Researcher: The target is YwnA, an HTH-type transcriptional regulator from Limosilactobacillus.

Target sequence: MRASTRFSDAIHILCFLKVYEEARITSDLLSSSIGISPVMVRRLMGNLRQAGLVQTTQGTAQPRLARDLQKITLYDVYLAVEESDGPHPLFNVNPDTNPQCKVGGHIQPILAEVYQEAQAAAMIRFNNVTVADIVDQINLKLHQEKLQE

Starting minibinder: NRAERIRKARKLLRKMMKMIKEMMKERKEAAEAAGVDTEEEDKEVLARLIRGAVQFPLRMFGLDQ

Folding the sequences together gives this model.
């Protein structure tokens, strides 16, 4: 089973919109930067617009950030790109364990609680990190590279 | 049932509040070690973390309607 990169790609889009805010931005440019198809870029942009994180400039269809990056957490981005059906657990308990077994008959709710706590901890960490924090680190790296040239 | 889901959500909320307390302690210790004053920023972070802690268990247990 392959993990989705939608969360990473959405963060990348928001950072790109900030770093290149003075440039004309297209789906092809984002596609090239991220390494995903332009179709997937447009889908992610739609999710971000629906969540109120991105807007389009009237008249030019140019994408822009809709909110101050200091007010956008990684948890906000996570929620924006969740699949349908609401929040998905990071880890799934096997629902088919044998109920007649001493272990199989009891393990599901025990592991579910452990997984719920782990996911809660992850979401607290995501809610402590803003997209502005990520952009600041990118800009620091770019500045350091310029000094070494 | 709904009553059981509410009990589970409250239990998870209490655990998340403990995690937030530890996160804020870590932030304070890091700020002191770096010699910076983060008091105003930490108020905003705390409020944001508490809002998330209220919302997350409700979504987890299908109580956010």
């Amino acid at each position: 089973m392959r993990a989705s990169t939608r969360f990473s790609d959405a963060i990348h889009i928001l950072c790109f919109l900030k770093v290149y805010e003075e440039a004309r931005i297209t789906s092809d440019l984002l596609s090239s930067s991220i390494g995903i198809s332009p179709v997937m870029v447009r889908r992610l942009m739609g999710n971000l617009r629906q969540a109120g994180l991105v807007q389009t400039t009237q008249g030019t269809a140019q994408p822009r950030l809709a909110r101050d990056l200091q007010k956008i957490t990684l948890y906000d981005v996570y929620l924006a790109v969740e699949e349908s059906d609401g929040p998905h657990p990071l880890f799934n308990v096997n629902p088919d364990t044998n109920p007649q077994c001493k272990v199989g008959g009891h393990i599901q709710p025990i592991l579910a609680e452990v997984y719920q706590e782990a996911q809660a901890a992850a979401m607290i960490r995501f809610n402590n990190v803003t997209v502005a924090d990520i952009v600041d680190q990118i800009n620091l790296k770019l500045h350091q590279e310029k000094l070494q040239e | 049932n709904r009553a059981e889901r509410i009990r589970k959500a409250r239990k998870l909320l209490r655990k998340m509040m403990k995690m937030i307390k530890e996160m804020m302690k870590e932030r304070k210790e890091a700020a002191e070690a770096a010699g910076v004053d983060t008091e105003e920023e930490d108020k905003e972070v705390l409020a944001r973390l508490i809002r998330g802690a209220v919302q997350f268990p409700l979504r987890m247990f299908g109580l956010d309607q």

Modeller: All structures and binding outcomes here are predictions, with no measurements behind them.

Researcher: The binder's Leu49, on its second helix, rests against the target's Asn127. Estimate whether lysine in place of Leu49 improves, impairs or maintains binding.

Modeller: It likely impairs binding severely, so the starting design remains the current lead. The variant has no reliably predicted position on the target. A charged side chain may be poorly tolerated where leucine packed.

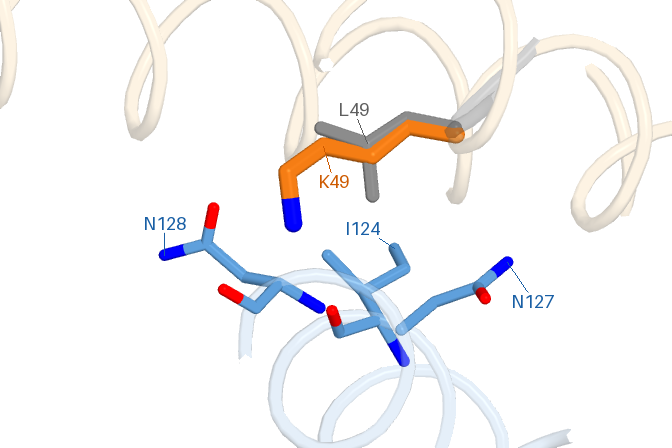
Lysine (orange) in place of Leu49 (gray), laid onto the earlier design's pose, with the target's Ile124, Asn127 and Asn128 in blue. Dashes in these pictures mark polar contacts in a single prediction; only those that persist from model to model count as bonds in the text.

Researcher: Is it true that tyrosine in place of Leu49 would leave binding unaffected?

Modeller: No, predicted binding drops sharply, and leucine stays. Again the binder cannot be placed with confidence. Tyrosine is uncharged, so its bulk or its hydroxyl may be the trouble.

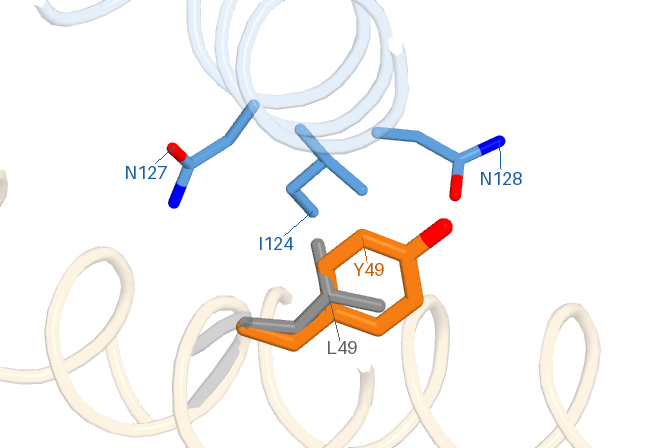
Tyrosine in place of Leu49, with the target's Ile124, Asn127 and Asn128.

Researcher: Is binding impaired by phenylalanine in place of Leu49?

Modeller: Yes, it is predicted to be badly impaired, with no dependable complex. Since even a purely hydrophobic ring fails, all three substitutions suggest a need for leucine's compact, branched shape. Leu49 is retained.

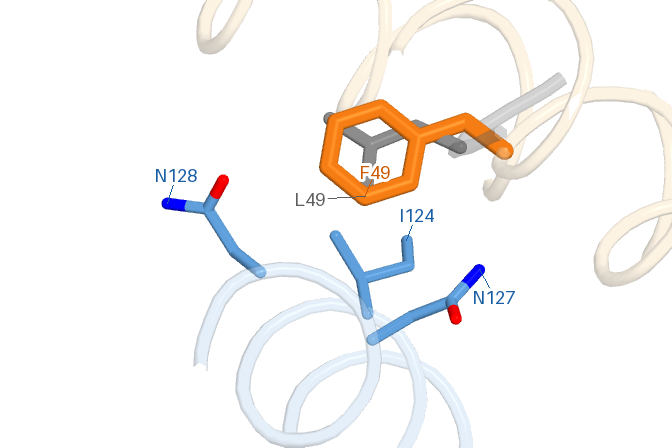
Phenylalanine in place of Leu49, with the target's Ile124, Asn127 and Asn128.

Researcher: Near the end of the binder's second helix, Met60 touches the target's Gln116. Does tryptophan in place of Met60 hurt binding?

Modeller: No, it is predicted to help, and this becomes the current lead. Trp60 still meets Gln116 and also reaches the target's Gln119 and the loop residues Pro87, His88 and Pro89. The broad ring probably bridges helix and loop as slender methionine could not. Elsewhere, the binder's Leu12 gains packing with the target's Gln116 and Leu49 with Asn128, while the backbone of the binder's Arg48 gains a hydrogen bond to Asn127.

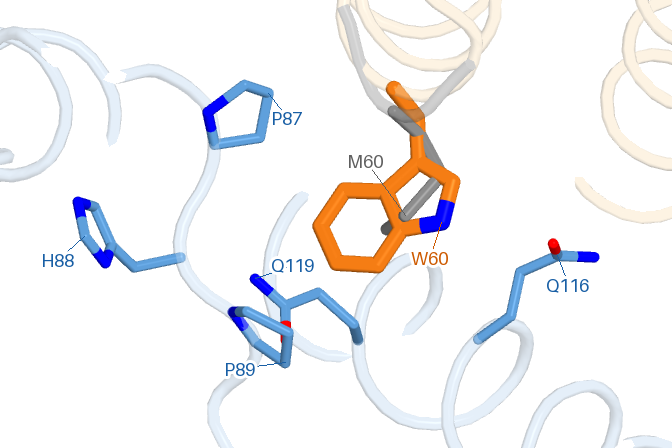
Tryptophan in place of Met60, with the target's Pro87, His88, Pro89, Gln116 and Gln119.

Researcher: One turn earlier, Phe56 lies against the target's Gln119, Ala120 and Met123. Does tryptophan in place of Phe56 weaken binding?

Modeller: No, it strengthens modelled binding and joins Trp60 in the current lead. Trp56 keeps those partners and adds the target's Tyr75, Tyr78 and Pro87. The larger ring seems to fill this largely hydrophobic patch more fully. The binder's Gln55 now packs against and hydrogen-bonds to Tyr75, and its Arg59 meets the target's Leu79.

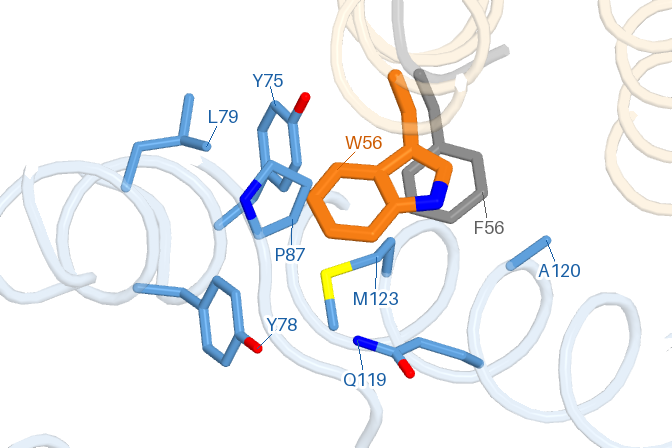
Tryptophan in place of Phe56, with the target's Tyr75, Tyr78, Leu79, Pro87, Gln119, Ala120 and Met123.

Researcher: The binder's Phe61 leans on the target's Gln116. Would you expect glutamine in place of Phe61 to improve, impair or maintain binding?

Modeller: It likely impairs binding, so Phe61 stays. Gln61 only grazes Gln116. The binder's Trp60 gains a hydrogen bond to Gln116 but loses contact with the target's His88. The new bond apparently does not repay the lost aromatic packing.

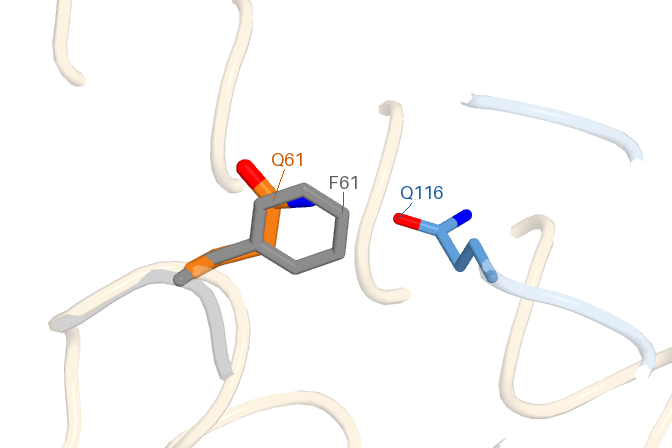
Glutamine in place of Phe61, with the target's Gln116.

Researcher: Arg48, on the same binder helix, touches the target's Thr73 and hydrogen-bonds with Asn127 through both side chain and backbone. Would tyrosine in place of Arg48 leave binding unaffected?

Modeller: No, computed binding falls steeply, and the substitution is dropped. No trustworthy bound arrangement emerges. A rigid ring probably cannot reproduce arginine's flexible reach to the Asn127 backbone.

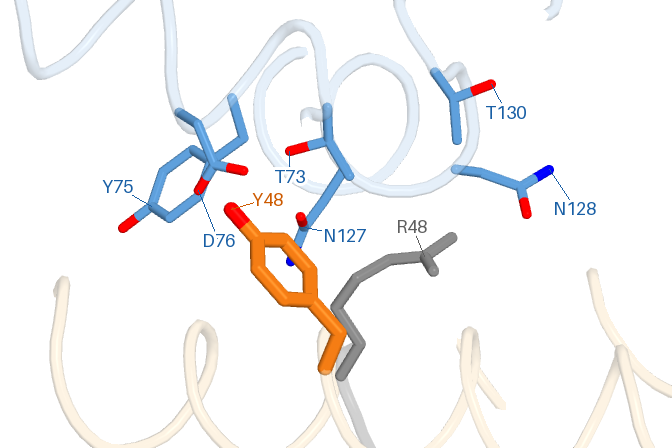
Tyrosine in place of Arg48, laid onto the earlier pose, with the target's Thr73, Tyr75, Asp76, Asn127, Asn128 and Thr130.

Researcher: Glu32, on the binder's first helix, makes no lasting contact with the target. Is binding impaired by alanine in place of Glu32?

Modeller: No, it is predicted to be preserved, and the current lead stands. Alanine also stays clear of the target, which probably explains the result, although the binder's Phe61 loses its packing with the target's Gln116.

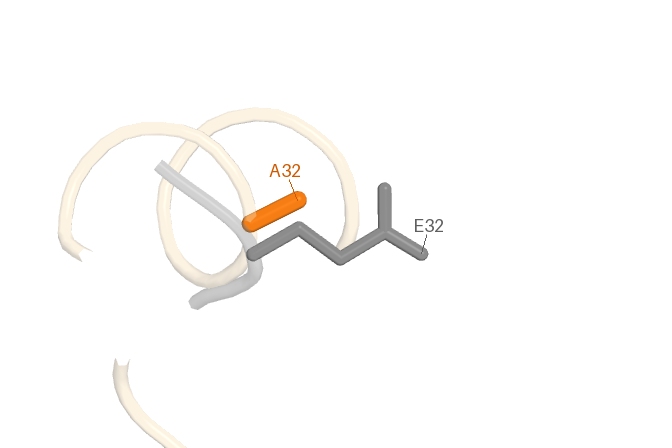
Alanine in place of Glu32, with no target residue close enough to draw.

Researcher: Asp37, in the binder's connecting loop, also sits away from the target. Does asparagine in place of Asp37 hurt binding?

Modeller: No, modelled binding is essentially unchanged, and this step is not carried forward. Asparagine finds no target partner either, so the charge here seems unimportant.

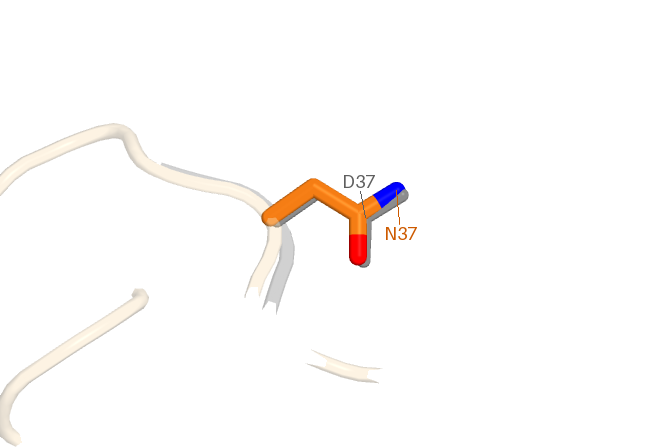
Asparagine in place of Asp37, with no target residue near enough to show.

Researcher: Back at the binder's Phe61, against the target's Gln116, does tyrosine in place of Phe61 weaken binding?

Modeller: No, predicted binding looks unaffected, and the current lead keeps phenylalanine. Tyr61 hydrogen-bonds to Gln116, and the binder's Glu44 gains a salt bridge with the target's Lys71. Meanwhile Trp56 and Trp60 lose packing with the target's Ala120 and Gln116, respectively. Set beside the glutamine step, this suggests that the ring is what matters.

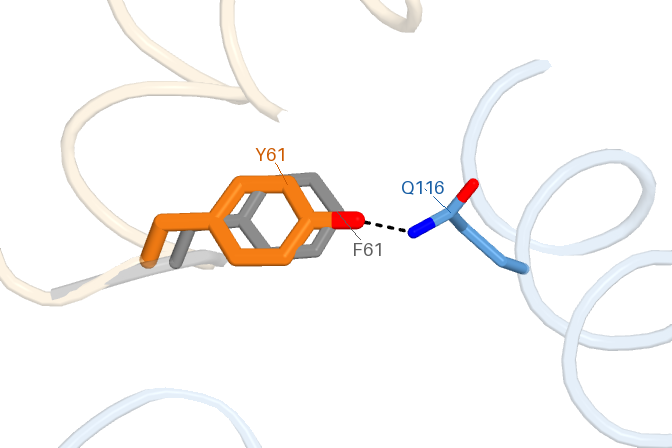
Tyrosine in place of Phe61, with the target's Gln116.

Researcher: Lys11, on the binder's first helix, forms a salt bridge with the target's Glu113. Estimate whether glutamine in place of Lys11 improves, impairs or maintains binding.

Modeller: It likely maintains binding, and is not adopted. Gln11 has no consistent target contact. The binder's Glu44 pairs with the target's Lys71, while Trp56 and Trp60 lose touch with the target's Ala120 and His88, respectively. The original bridge seems dispensable, perhaps because water competes for those charges.

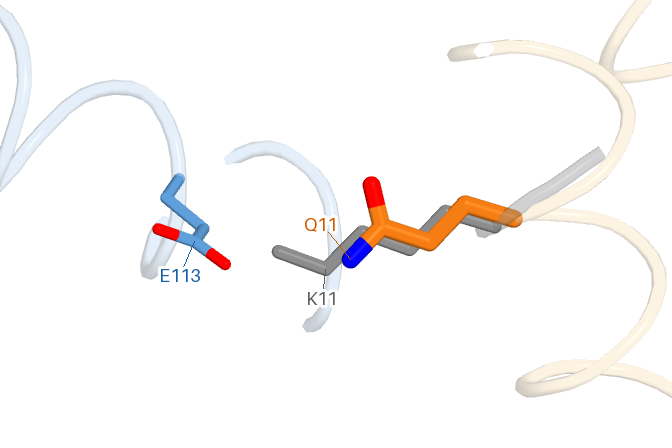
Glutamine in place of Lys11, with the target's Glu113.

Researcher: Is it true that histidine in place of Arg48, the binder residue holding the target's Thr73 and Asn127, would leave binding unaffected?

Modeller: No, binding is expected to drop greatly, so arginine stays. As with tyrosine, the binder's placement becomes uncertain. Histidine is shorter and mostly neutral, so both steps point to a need for arginine's reach, charge or hydrogen bonding.

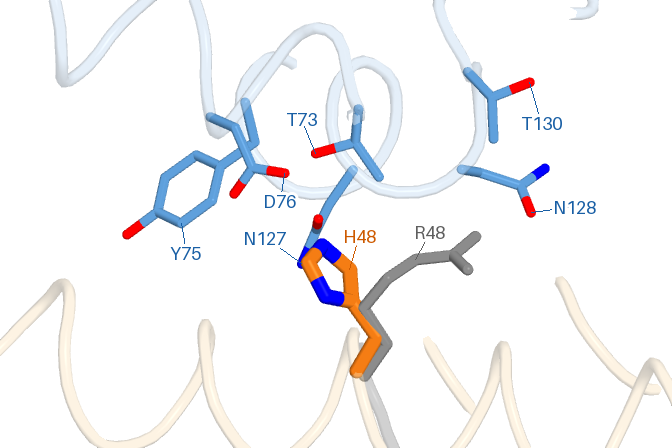
Histidine in place of Arg48, laid onto the earlier pose, with the target's Thr73, Tyr75, Asp76, Asn127, Asn128 and Thr130.

Researcher: Gln55, on the binder's second helix, lies against the target's Tyr75 and hydrogen-bonds to it. Does alanine in place of Gln55 hurt binding?

Modeller: Yes, it hurts predicted binding, and Gln55 is kept. Alanine loses hold of Tyr75, and the binder's Trp56 loses contact with the target's Ala120. A methyl group cannot make the hydrogen bond and is probably too short to replace the packing.

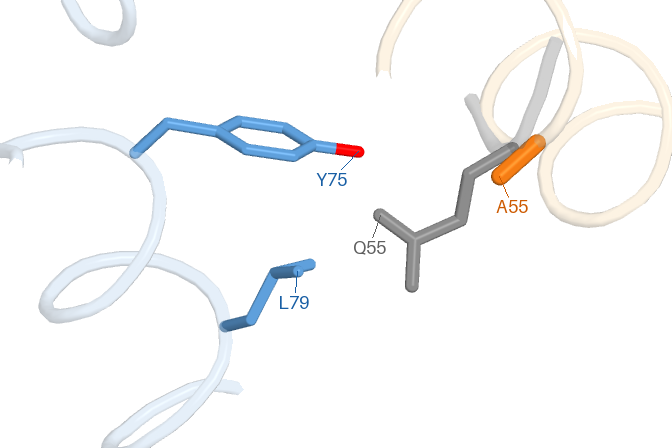
Alanine in place of Gln55, with the target's Tyr75 and Leu79.

Researcher: Met16, on the binder's first helix, nestles against the target's Ala120 and Ile124. Is binding impaired by isoleucine in place of Met16?

Modeller: Yes, computed binding is heavily impaired, so methionine stays. Ile16 touches the same residues, and the binder's Glu44 even gains a salt bridge to the target's Lys71, so the contacts do not explain the loss. Possibly isoleucine's branch near the backbone fits less well than flexible methionine.

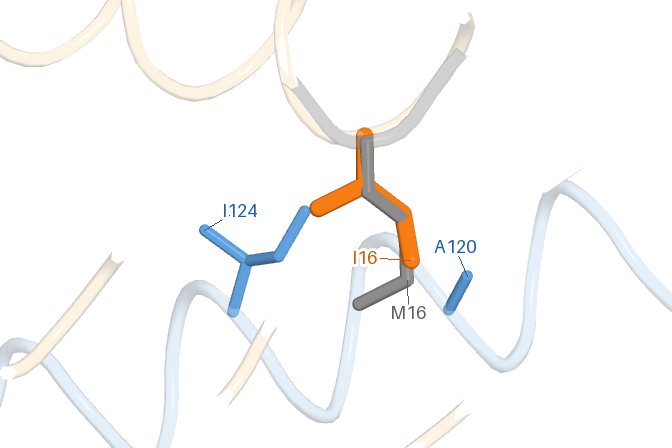
Isoleucine in place of Met16, with the target's Ala120 and Ile124.

Researcher: Pro57 sits within the binder's second helix, without a stable target contact. Does alanine in place of Pro57 weaken binding?

Modeller: No, it strengthens predicted binding and enters the current lead. Ala57 has no regular target partner either, and the binder's Arg59 loses contact with the target's Leu79, so contacts do not account for the gain. Proline disrupts helical hydrogen bonding, and alanine may steady the stretch carrying Trp56 and Trp60.

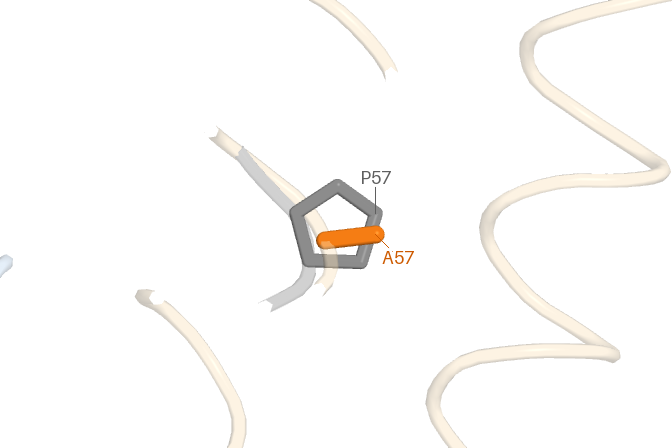
Alanine in place of Pro57, with no target residue close enough to draw.

Researcher: Lys15, on the binder's first helix, forms salt bridges with the target's Glu113 and Glu117 and lies along Glu117. Would tyrosine in place of Lys15 improve, impair or maintain binding?

Modeller: It likely maintains binding, leaving the current lead as it is. Tyr15 keeps the Glu117 packing without the bridges, while the binder's Leu12 and Met19 lose contact with the target's Gln116 and Ala121, respectively. Charge pairing on this acidic patch again seems optional.

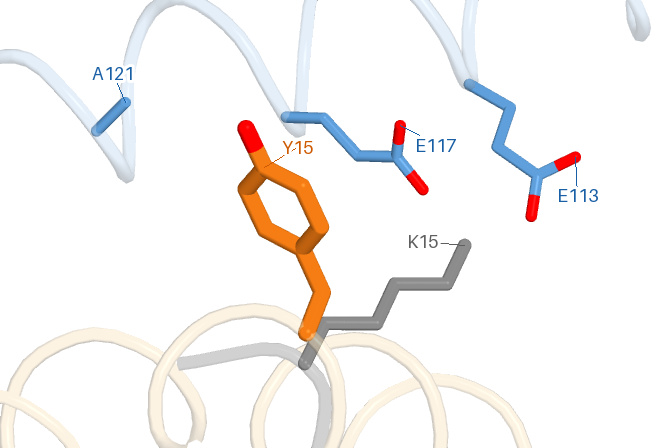
Tyrosine in place of Lys15, with the target's Glu113, Glu117 and Ala121.

Researcher: On the same binder helix, Leu12 touches the target's Gln116. Would glycine in place of Leu12 leave binding unaffected?

Modeller: No, modelled binding drops a long way, and leucine is retained. Gly12 scarcely reaches Gln116. The binder's Gln55 also loses packing with the target's Tyr75, and Trp56 with the target's Tyr78 and Pro87. Glycine may leave a cavity and loosen the first helix, disturbing the second.

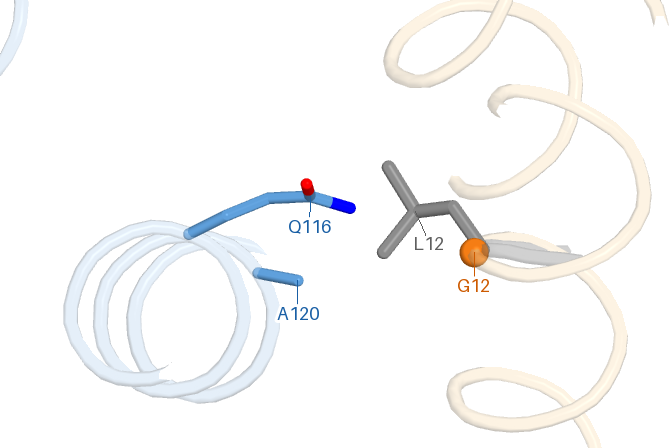
Glycine in place of Leu12, with the target's Gln116 and Ala120.

Researcher: Further along that helix, Ile20 meets the target's Ile124. Is binding impaired by arginine in place of Ile20?

Modeller: Yes, it is predicted to be severely impaired, and Ile20 stays. No convincing complex is found, plausibly because a long, charged side chain is forced into a hydrophobic contact.

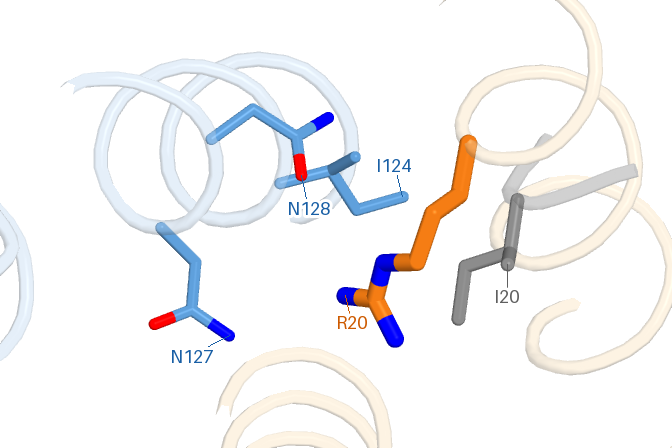
Arginine in place of Ile20, with the target's Ile124, Asn127 and Asn128.

Researcher: Which design comes out best?

Modeller: The one with tryptophan in place of both Phe56 and Met60, and alanine in place of Pro57. It is predicted to bind far better than the start, with a confidently modelled interface.

Its sequence: NRAERIRKARKLLRKMMKMIKEMMKERKEAAEAAGVDTEEEDKEVLARLIRGAVQWALRWFGLDQ

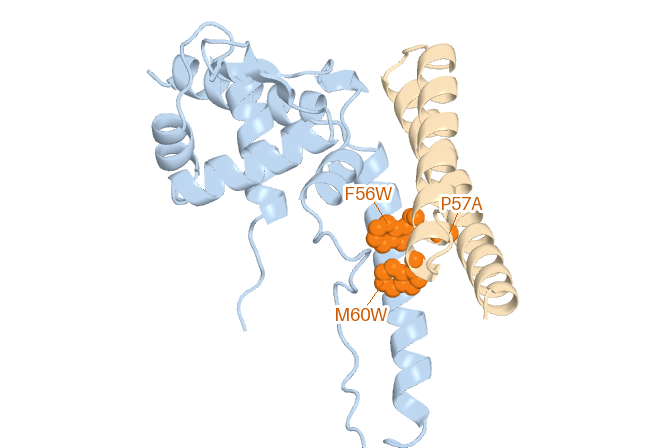
The whole final complex, with the target pale blue, the binder pale orange and the side chains that differ from the start as orange spheres.

Researcher: What does this target want from a binder?

Modeller: The predictions favor tryptophans at binder positions 56 and 60, linking the target's Gln116 to Met123 stretch with Tyr75, Tyr78 and the Pro87 loop. Around them, they favor helix-friendly alanine at 57, glutamine at 55 to engage the target's Tyr75, and an aromatic ring at 61.

They also favor keeping the binder's Arg48 for its hydrogen bonding and Leu49 for its compact packing at the target's Asn127. Hydrophobic Leu12, Met16 and Ile20 on the binder suit the target's Gln116, Ala120 and Ile124. The charges at binder positions 11, 15, 32 and 37 each appear dispensable when changed singly.

The predictions argue against rings at 48 or 49, positive charge at 20 or 49, trimming the side chain at 12 or 55, and glutamine at 61. Even a seemingly conservative isoleucine at 16 is best avoided.